The target is profilin, an actin-binding protein, from a Dothideomycetes fungus, and the binder is a nanobody. The site spans a helix, neighbouring strands and several loops.

Target sequence: MREVVNAFKDKGDATGVKAVQSTGLHIAGEKFIVLKADERSLYGKKGREGIVIVKTTQALLVTHYPETVQPGAAANTVEQLADYLIGVGY

Starting nanobody: EVQLQASGGGLVQAGGSLRLSCAASGRTDSIHAMAWFRQAPGKEREFVTAIDWFGDITSYTDSVKGRFTISRDNAKNTVYLEMNSLKPEDTAVYYCATARSGSIYYWQRPAFYAYWGQGTQVTVSS

In silico complex, binder last:
């Protein structure tokens, strides 16, 4: 979790590329290739599986999706939940 | 800060085709959904289509379904709009836009989009 928190604080280079996009992201002993990282969202991949991490006002939403789920569908679901939580103060 | 450059507009006869491009530059890491809107003279800007960051989910306004196709190339930070079977009613300035959120819930709303291109004119003659 500390690596994730640090990734959100990293402002990145001139195009916004963060350090985790070079080093990968390590969750529960597994390494994920970072596909996208910005102030609110981290999308990572391990093989055909992936993670979606979205920051709200008070929480981090961490979701793993299996290879049977489209990455965009997973990301949309988590982003919608994040928007709802932010709207009610979370 | 993201800059968007739309291109590919022009004059075409009804039934014809055009392909629009919108290239993004700057802080492109903040780009999520990309969308096309259009504005005809004397009308408000209206939603045409949008695509999520992965390219897995698309949405189209009813009047363009089956005729327009949105796609994107993240390596080039570019979104495309392939327009076929064009009608005079499609005449408008077409604007590309990008959102800061991956949520598709609000992507039909102009206020959802943080950055806008200057637009490209599409004119369809009868």
């Amino acid at each position: 979790m500390r690596e994730v928190v640090n990734a959100f604080k990293d402002k990145g280079d001139a195009t916004g590329v963060k350090a985790v996009q070079s080093t990968g992201l390590h969750i529960a002993g597994e390494k994920f290739i970072v596909l996208k990282a910005d102030e609110r969202s981290l999308y990572g991949k391990k093989g055909r599986e992936g993670i979606v991490i979205v920051k709200t006002t008070q929480a981090l939403l961490v979701t793993h999706y299996p290879e049977t789920v489209q990455p965009g569908a997973a990301a949309n679901t988590v982003e919608q939940l994040a928007d709802y939580l932010i709207g009610v103060g979370y | 800060e993201v800059q968007l450059q739309a291109s590919g507009g022009g004059l075409v006869q009804a039934g014809g085709s055009l392909r629009l491009s919108c290239a993004a530059s700057g802080r492109t890491d903040s780009i999520h959904a990309m969308a096309w809107f259009r504005q005809a003279p004397g009308k408000e800007r209206e939603f045409v289509t949008a695509i999520d960051w992965f390219g897995d989910i698309t949405s189209y306004t009813d009047s363009v379904k089956g005729r327009f196709t949105i796609s994107r190339d993240n390596a080039k930070n570019t979104v495309y709009l392939e327009m076929n079977s064009l009608k005079p009613e499609d005449t408008a300035v077409y604007y590309c836009a990008t959102a800061r959120s991956g949520s598709i819930y609000y992507w039909q709303r102009p206020a959802f989009y943080a950055y806008w291109g200057q637009g490209t004119q599409v004119t369809v003659s009868s």

Both chains are numbered sequentially, without antibody numbering. At the start, the binder's CDR1 lies by target K36, CDR2 covers Y43 and G72, and CDR3 follows the helix from N76 to D83. Every structure and binding outcome here is an in silico prediction, not a measurement. Each variant makes swaps in the binder and is compared with the template, the best design so far.

Problem: What does D52N in CDR2 do?

Solution: Predicted affinity rises, and this variant becomes the template. Both side chains only graze target G72, but binder D56 gains a backbone hydrogen bond to target Q70 while losing its packing against G72. Removing a charge near D56 may let the loop settle differently.

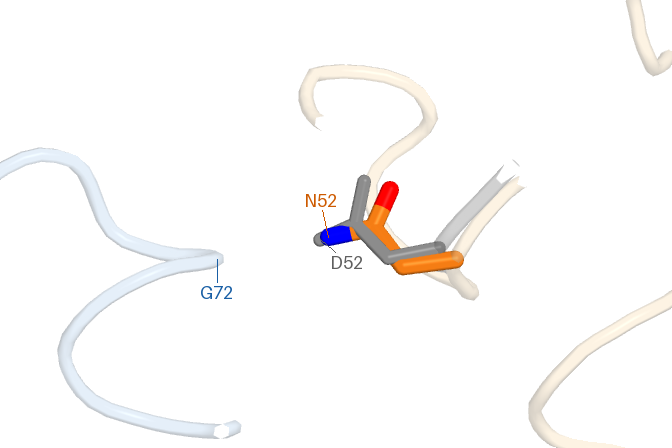
D52N near target G72, with the old side chain gray, the new one orange and target residues blue. The close-ups each come from a single predicted structure, whose polar contacts are dashed; a bond that most other predictions lack is treated as absent in the text.

Problem: How does G102T in CDR3 fare?

Solution: It is a far poorer predicted binder. The glycine sits just within reach of target Y43, N76 and E79, and with threonine the complex cannot be modelled reliably. A branched side chain probably lacks room here, or restricts a bend that glycine allows.

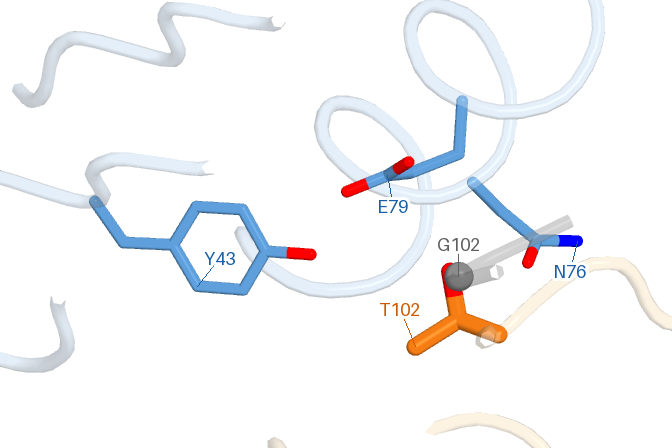
G102T with target Y43, N76 and E79.

Problem: What follows from D56N in CDR2?

Solution: Predicted affinity falls steeply. The aspartate rests against target Q70, bonds to it through its own backbone, and hydrogen-bonds to the backbone of G72. Asparagine yields no dependable model despite its similar size, suggesting that the negative charge matters at the start of this helix, where backbone NH groups are exposed.

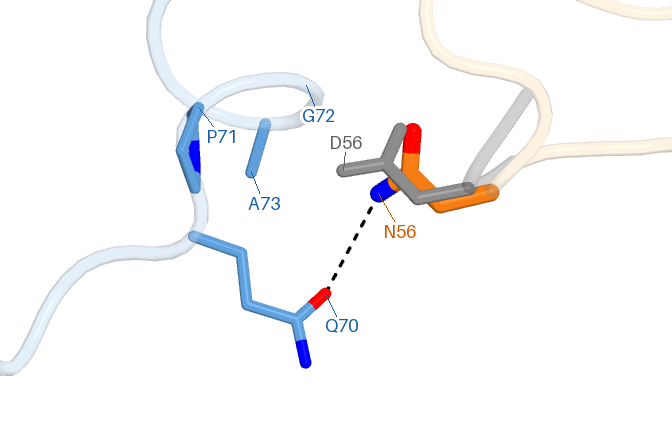
D56N with target Q70, P71, G72 and A73.

Problem: What is the effect of S103H in CDR3?

Solution: The variant underperforms in silico. Serine lies against target E79 and Q80. Histidine keeps these contacts and adds packing and a hydrogen bond with D83, while binder D29 gains contact with target G16. The added contacts do not explain the loss.

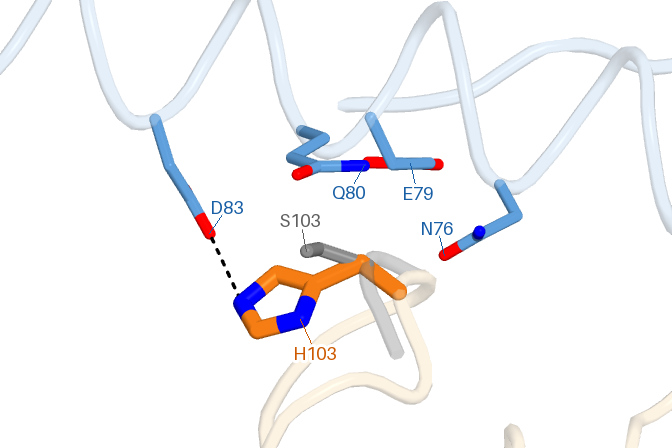
S103H with target N76, E79, Q80 and D83.

Problem: What happens with N52H in CDR2?

Solution: It is expected to reduce affinity greatly. Asparagine only brushes target G72, yet histidine leaves the binder's placement uncertain. Since aspartate and asparagine both fit, the ring may be too bulky.

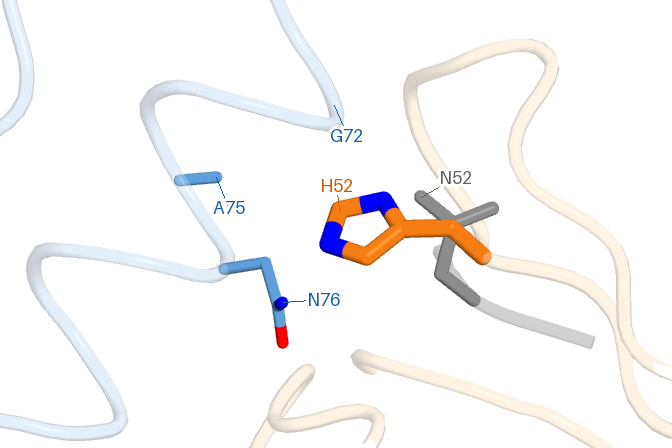
N52H with target G72, A75 and N76.

Problem: How do H32R, F54Y and S101N, one in each CDR, fare together?

Solution: The variant is a much poorer predicted binder, with no reliable bound structure. In the template, H32 nestles against target K36 and Y43 and hydrogen-bonds to D38 and Y43. Binder F54 covers Y43, P71, G72 and A75, and S101 hydrogen-bonds to D83. With all of these changed at once, no single swap can be blamed.

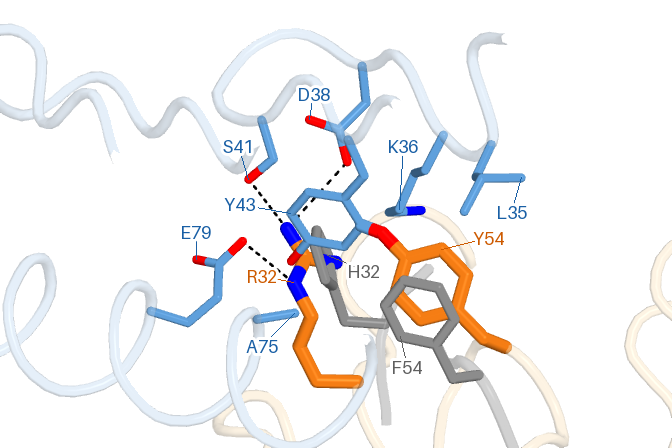
H32R and F54Y with target residues including K36, D38, Y43 and A75.

Problem: What does D56H in CDR2 do?

Solution: Predicted affinity drops sharply, and no trustworthy model replaces the aspartate's contacts with target Q70 and G72. Histidine, like asparagine, lacks the negative charge, which strengthens the inference that a carboxylate suits this spot.

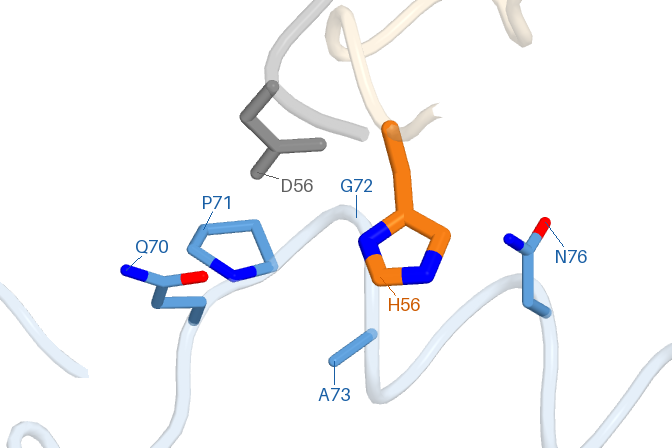
D56H with target Q70, G72 and neighbouring residues.

Problem: How does I57L in CDR2 compare?

Solution: Predicted affinity is essentially unchanged, so the template keeps isoleucine. Both side chains lie against target G72, where the position of the branch seems to matter little.

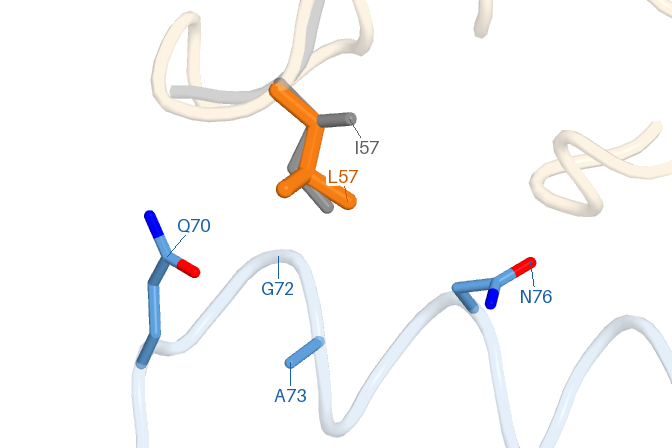
I57L with target Q70, G72, A73 and N76.

Problem: What comes of S101G in CDR3?

Solution: The variant underperforms badly in silico. Serine hydrogen-bonds to target D83, whereas glycine makes no lasting contact. The lost bond may contribute, as may the extra flexibility glycine gives the loop.

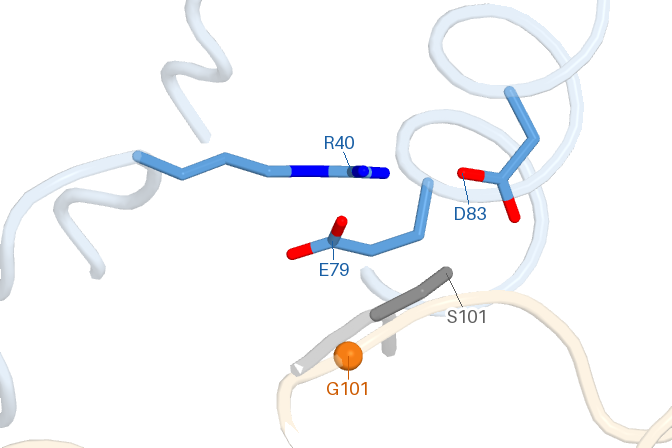
S101G with target R40, E79 and D83.

Problem: What about F112L, later in CDR3?

Solution: It is a poorer predicted binder. Neither residue makes sustained contact with the target, so the interface offers no explanation. The aromatic ring may support the loop from within the nanobody.

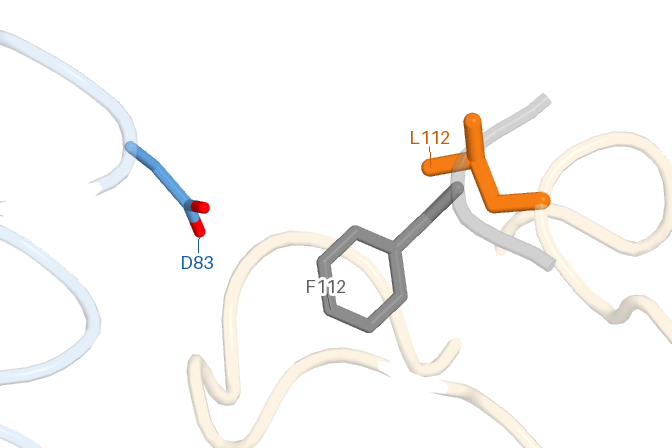
F112L with target D83.

Problem: What do H32Y, W53F and G102T, one in each CDR, do together?

Solution: Predicted affinity falls a long way, and the binding arrangement becomes uncertain. The swaps alter H32 by target K36, D38 and Y43, W53 against L35, K36 and Y43, and the glycine near the helix. G102T was similarly damaging alone, so the result says little about the other two.

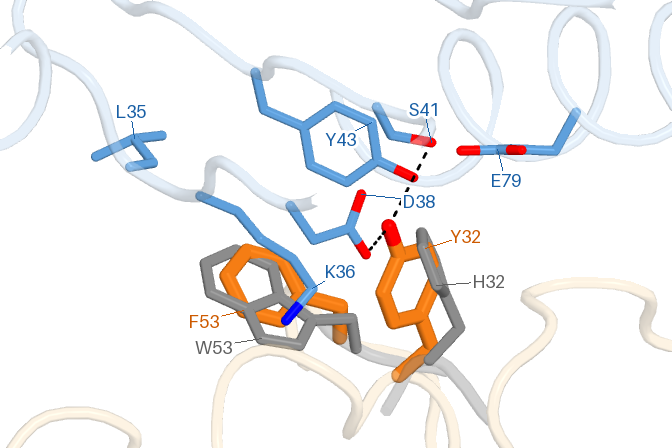
H32Y and W53F with target residues including L35, K36, D38 and Y43.

Problem: How does F54H in CDR2 fare?

Solution: This swap is expected to reduce affinity. Histidine keeps phenylalanine's contacts with target Y43, P71 and G72 but loses A75, although binder D29 gains contact with target G16. A smaller, more polar ring probably covers this largely nonpolar patch less well.

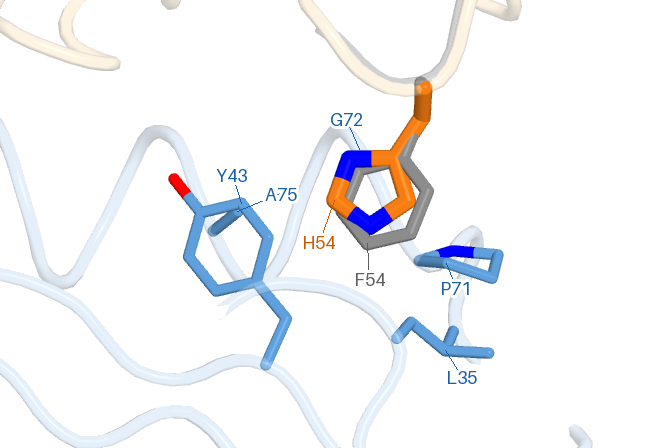
F54H with target Y43, P71, G72 and A75.

Problem: What results from D29S in CDR1, W53F in CDR2 and R100N in CDR3?

Solution: The variant outperforms the template in silico and replaces it, carrying all three swaps forward. S29 keeps the aspartate's backbone bond to target K36, settles against G16 and adds hydrogen bonds to the backbone of T15 and G16. Binder R27 also gains a bond to the backbone of target K11. F53 retains tryptophan's contacts with L35, K36 and Y43, while N100 gives up arginine's salt bridge to E39. Closer pairing of CDR1 with the target loop is a plausible cause, but no swap is tested alone.

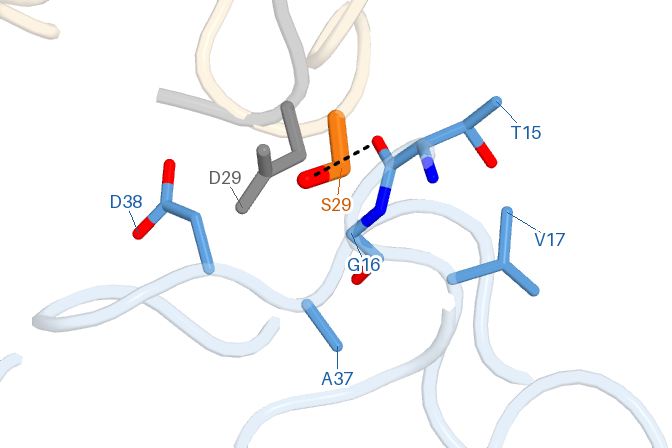
D29S with target T15, G16 and neighbouring residues.

Problem: What does I104L in CDR3 do?

Solution: It is a better predicted binder and becomes the template. Both residues lie against target N76 and hydrogen-bond to it through their backbone, so the contacts do not explain the gain. Moving the branch away from the backbone may ease the fit.

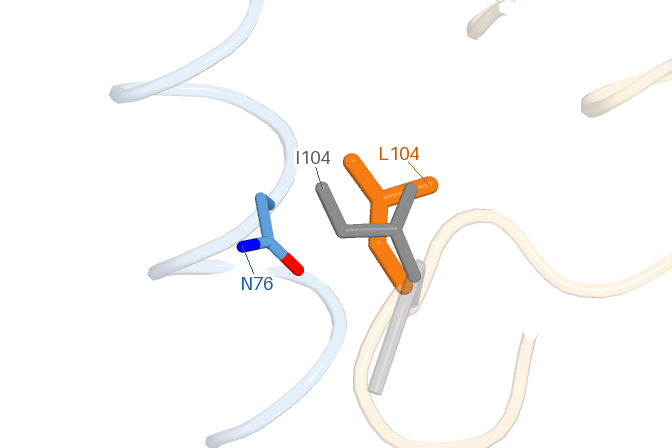
I104L with target N76.

Problem: How does F54Y in CDR2 fare on its own?

Solution: Predicted affinity holds about level, and phenylalanine stays. Tyrosine keeps target Y43 and P71 but trades G72 and A75 for L35. Taken with the histidine result, this suggests the patch prefers a six-membered aromatic ring and tolerates a hydroxyl.

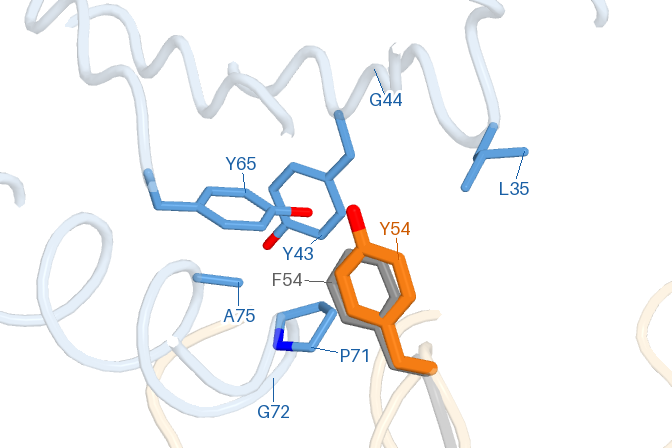
F54Y with target L35, Y43, P71, G72 and A75.

Problem: What is the effect of G26A in CDR1?

Solution: Predicted affinity falls. Glycine only skims target A14 and T15, and alanine loses even that. Binder R27 also loses its bond to K11, and T28 and S29 lose their backbone pairing with T15. Glycine probably permits the loop shape those bonds need.

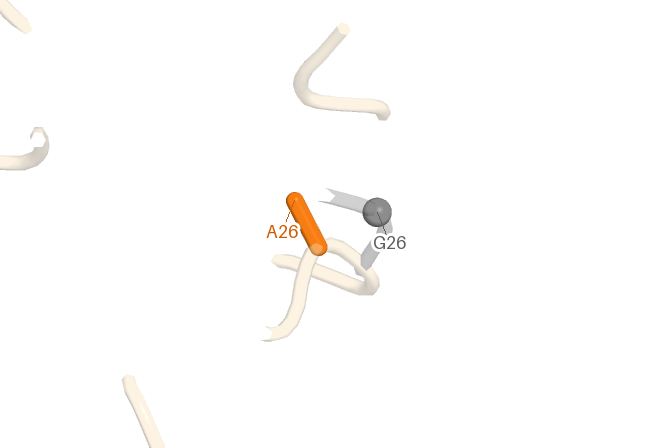
G26A, with no target residue close enough to be drawn.

Problem: How do R27G in CDR1, F53Y in CDR2 and L104W in CDR3 fare together?

Solution: They are expected to reduce affinity substantially. Glycine loses the arginine's salt bridge to target E39, its bond to K11 and its packing against T15 and G16. Binder T28 and S29 lose their bonds to T15 as well. Y53 keeps K36 and Y43 but exchanges packing against L35 for a hydrogen bond to its backbone, and W104 keeps leucine's contacts with N76. The loosened CDR1 is the likeliest cause, though no swap is isolated.

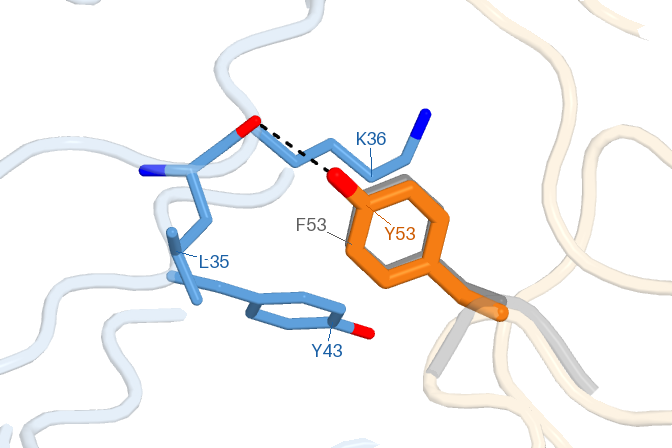
F53Y with target L35, K36 and Y43.

Problem: What happens with S103T in CDR3?

Solution: The variant underperforms in silico. Serine fits against target E79 and Q80, while threonine only brushes these and nearby N76 and D83. As histidine also fares worse, a small, unbranched side chain seems to suit this helix face.

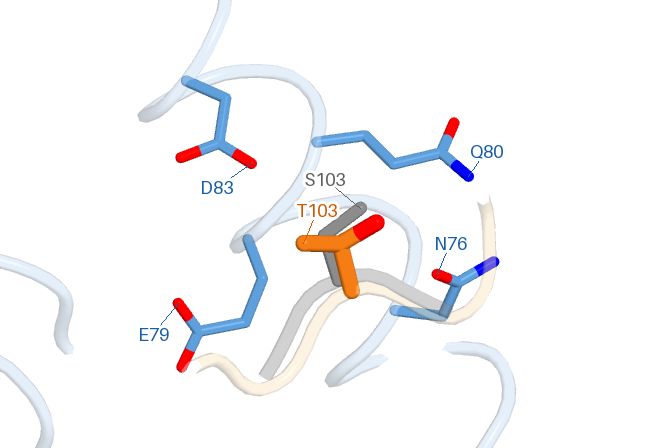
S103T with target N76, E79, Q80 and D83.

Problem: What does S101E in CDR3 do?

Solution: Predicted affinity is about the same, and serine stays. In this template serine only grazes target R40 and D83. Glutamate puts a negative charge near D83 at no clear cost, perhaps because its flexible side chain can reach solvent. This hints that the glycine variant suffered from more than a lost hydrogen bond.

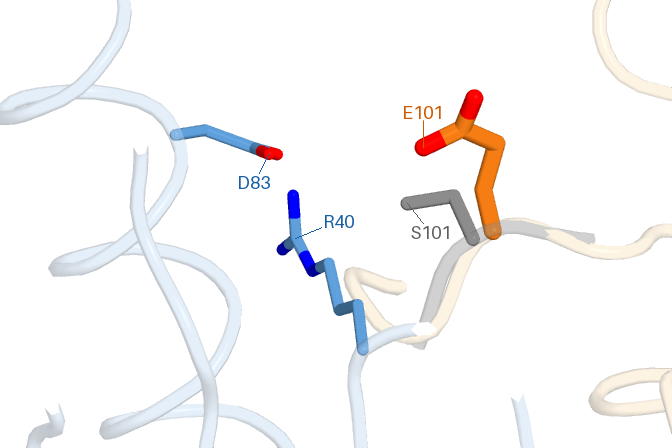
S101E with target R40 and D83.

The best design carries D29S, D52N, W53F, R100N and I104L. It is a far better predicted binder than the start, with a confidently modelled interface.

Final nanobody: EVQLQASGGGLVQAGGSLRLSCAASGRTSSIHAMAWFRQAPGKEREFVTAINFFGDITSYTDSVKGRFTISRDNAKNTVYLEMNSLKPEDTAVYYCATANSGSLYYWQRPAFYAYWGQGTQVTVSS

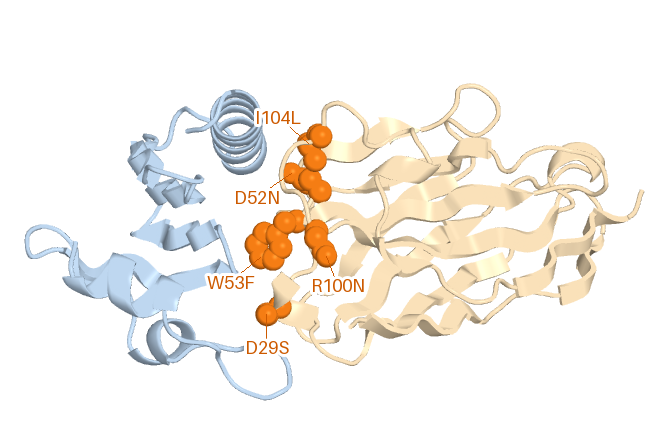
The final complex, with the target pale blue, the binder pale orange and side chains that differ from the start as orange spheres.

The predictions favor a CDR1 that pairs with the target's backbone around T15. Binder G26 appears to allow that shape, T28 and S29 supply hydrogen bonds, and R27 reaches target K11 and E39. Binder S29, I31 and H32 hold target K36, with H32 also bonding to D38.

In CDR2, they favor aromatic rings at 53 and 54 over target L35, Y43 and P71, asparagine at 52, aspartate at 56 beside Q70 and G72, and isoleucine or leucine at 57. In CDR3, they favor small residues at 102 and 103 along the helix, glycine and serine respectively, followed by leucine at 104 against target N76. Binder Y105 rests on Q80 throughout the start and final models.

The predictions argue against adding bulk at 26, 52, 102 or 103, replacing the carboxylate at 56, and putting histidine at 54, glycine at 101 or leucine at 112. Several of these positions hardly touch the target, so preserving loop shape appears to matter as much as adding contacts.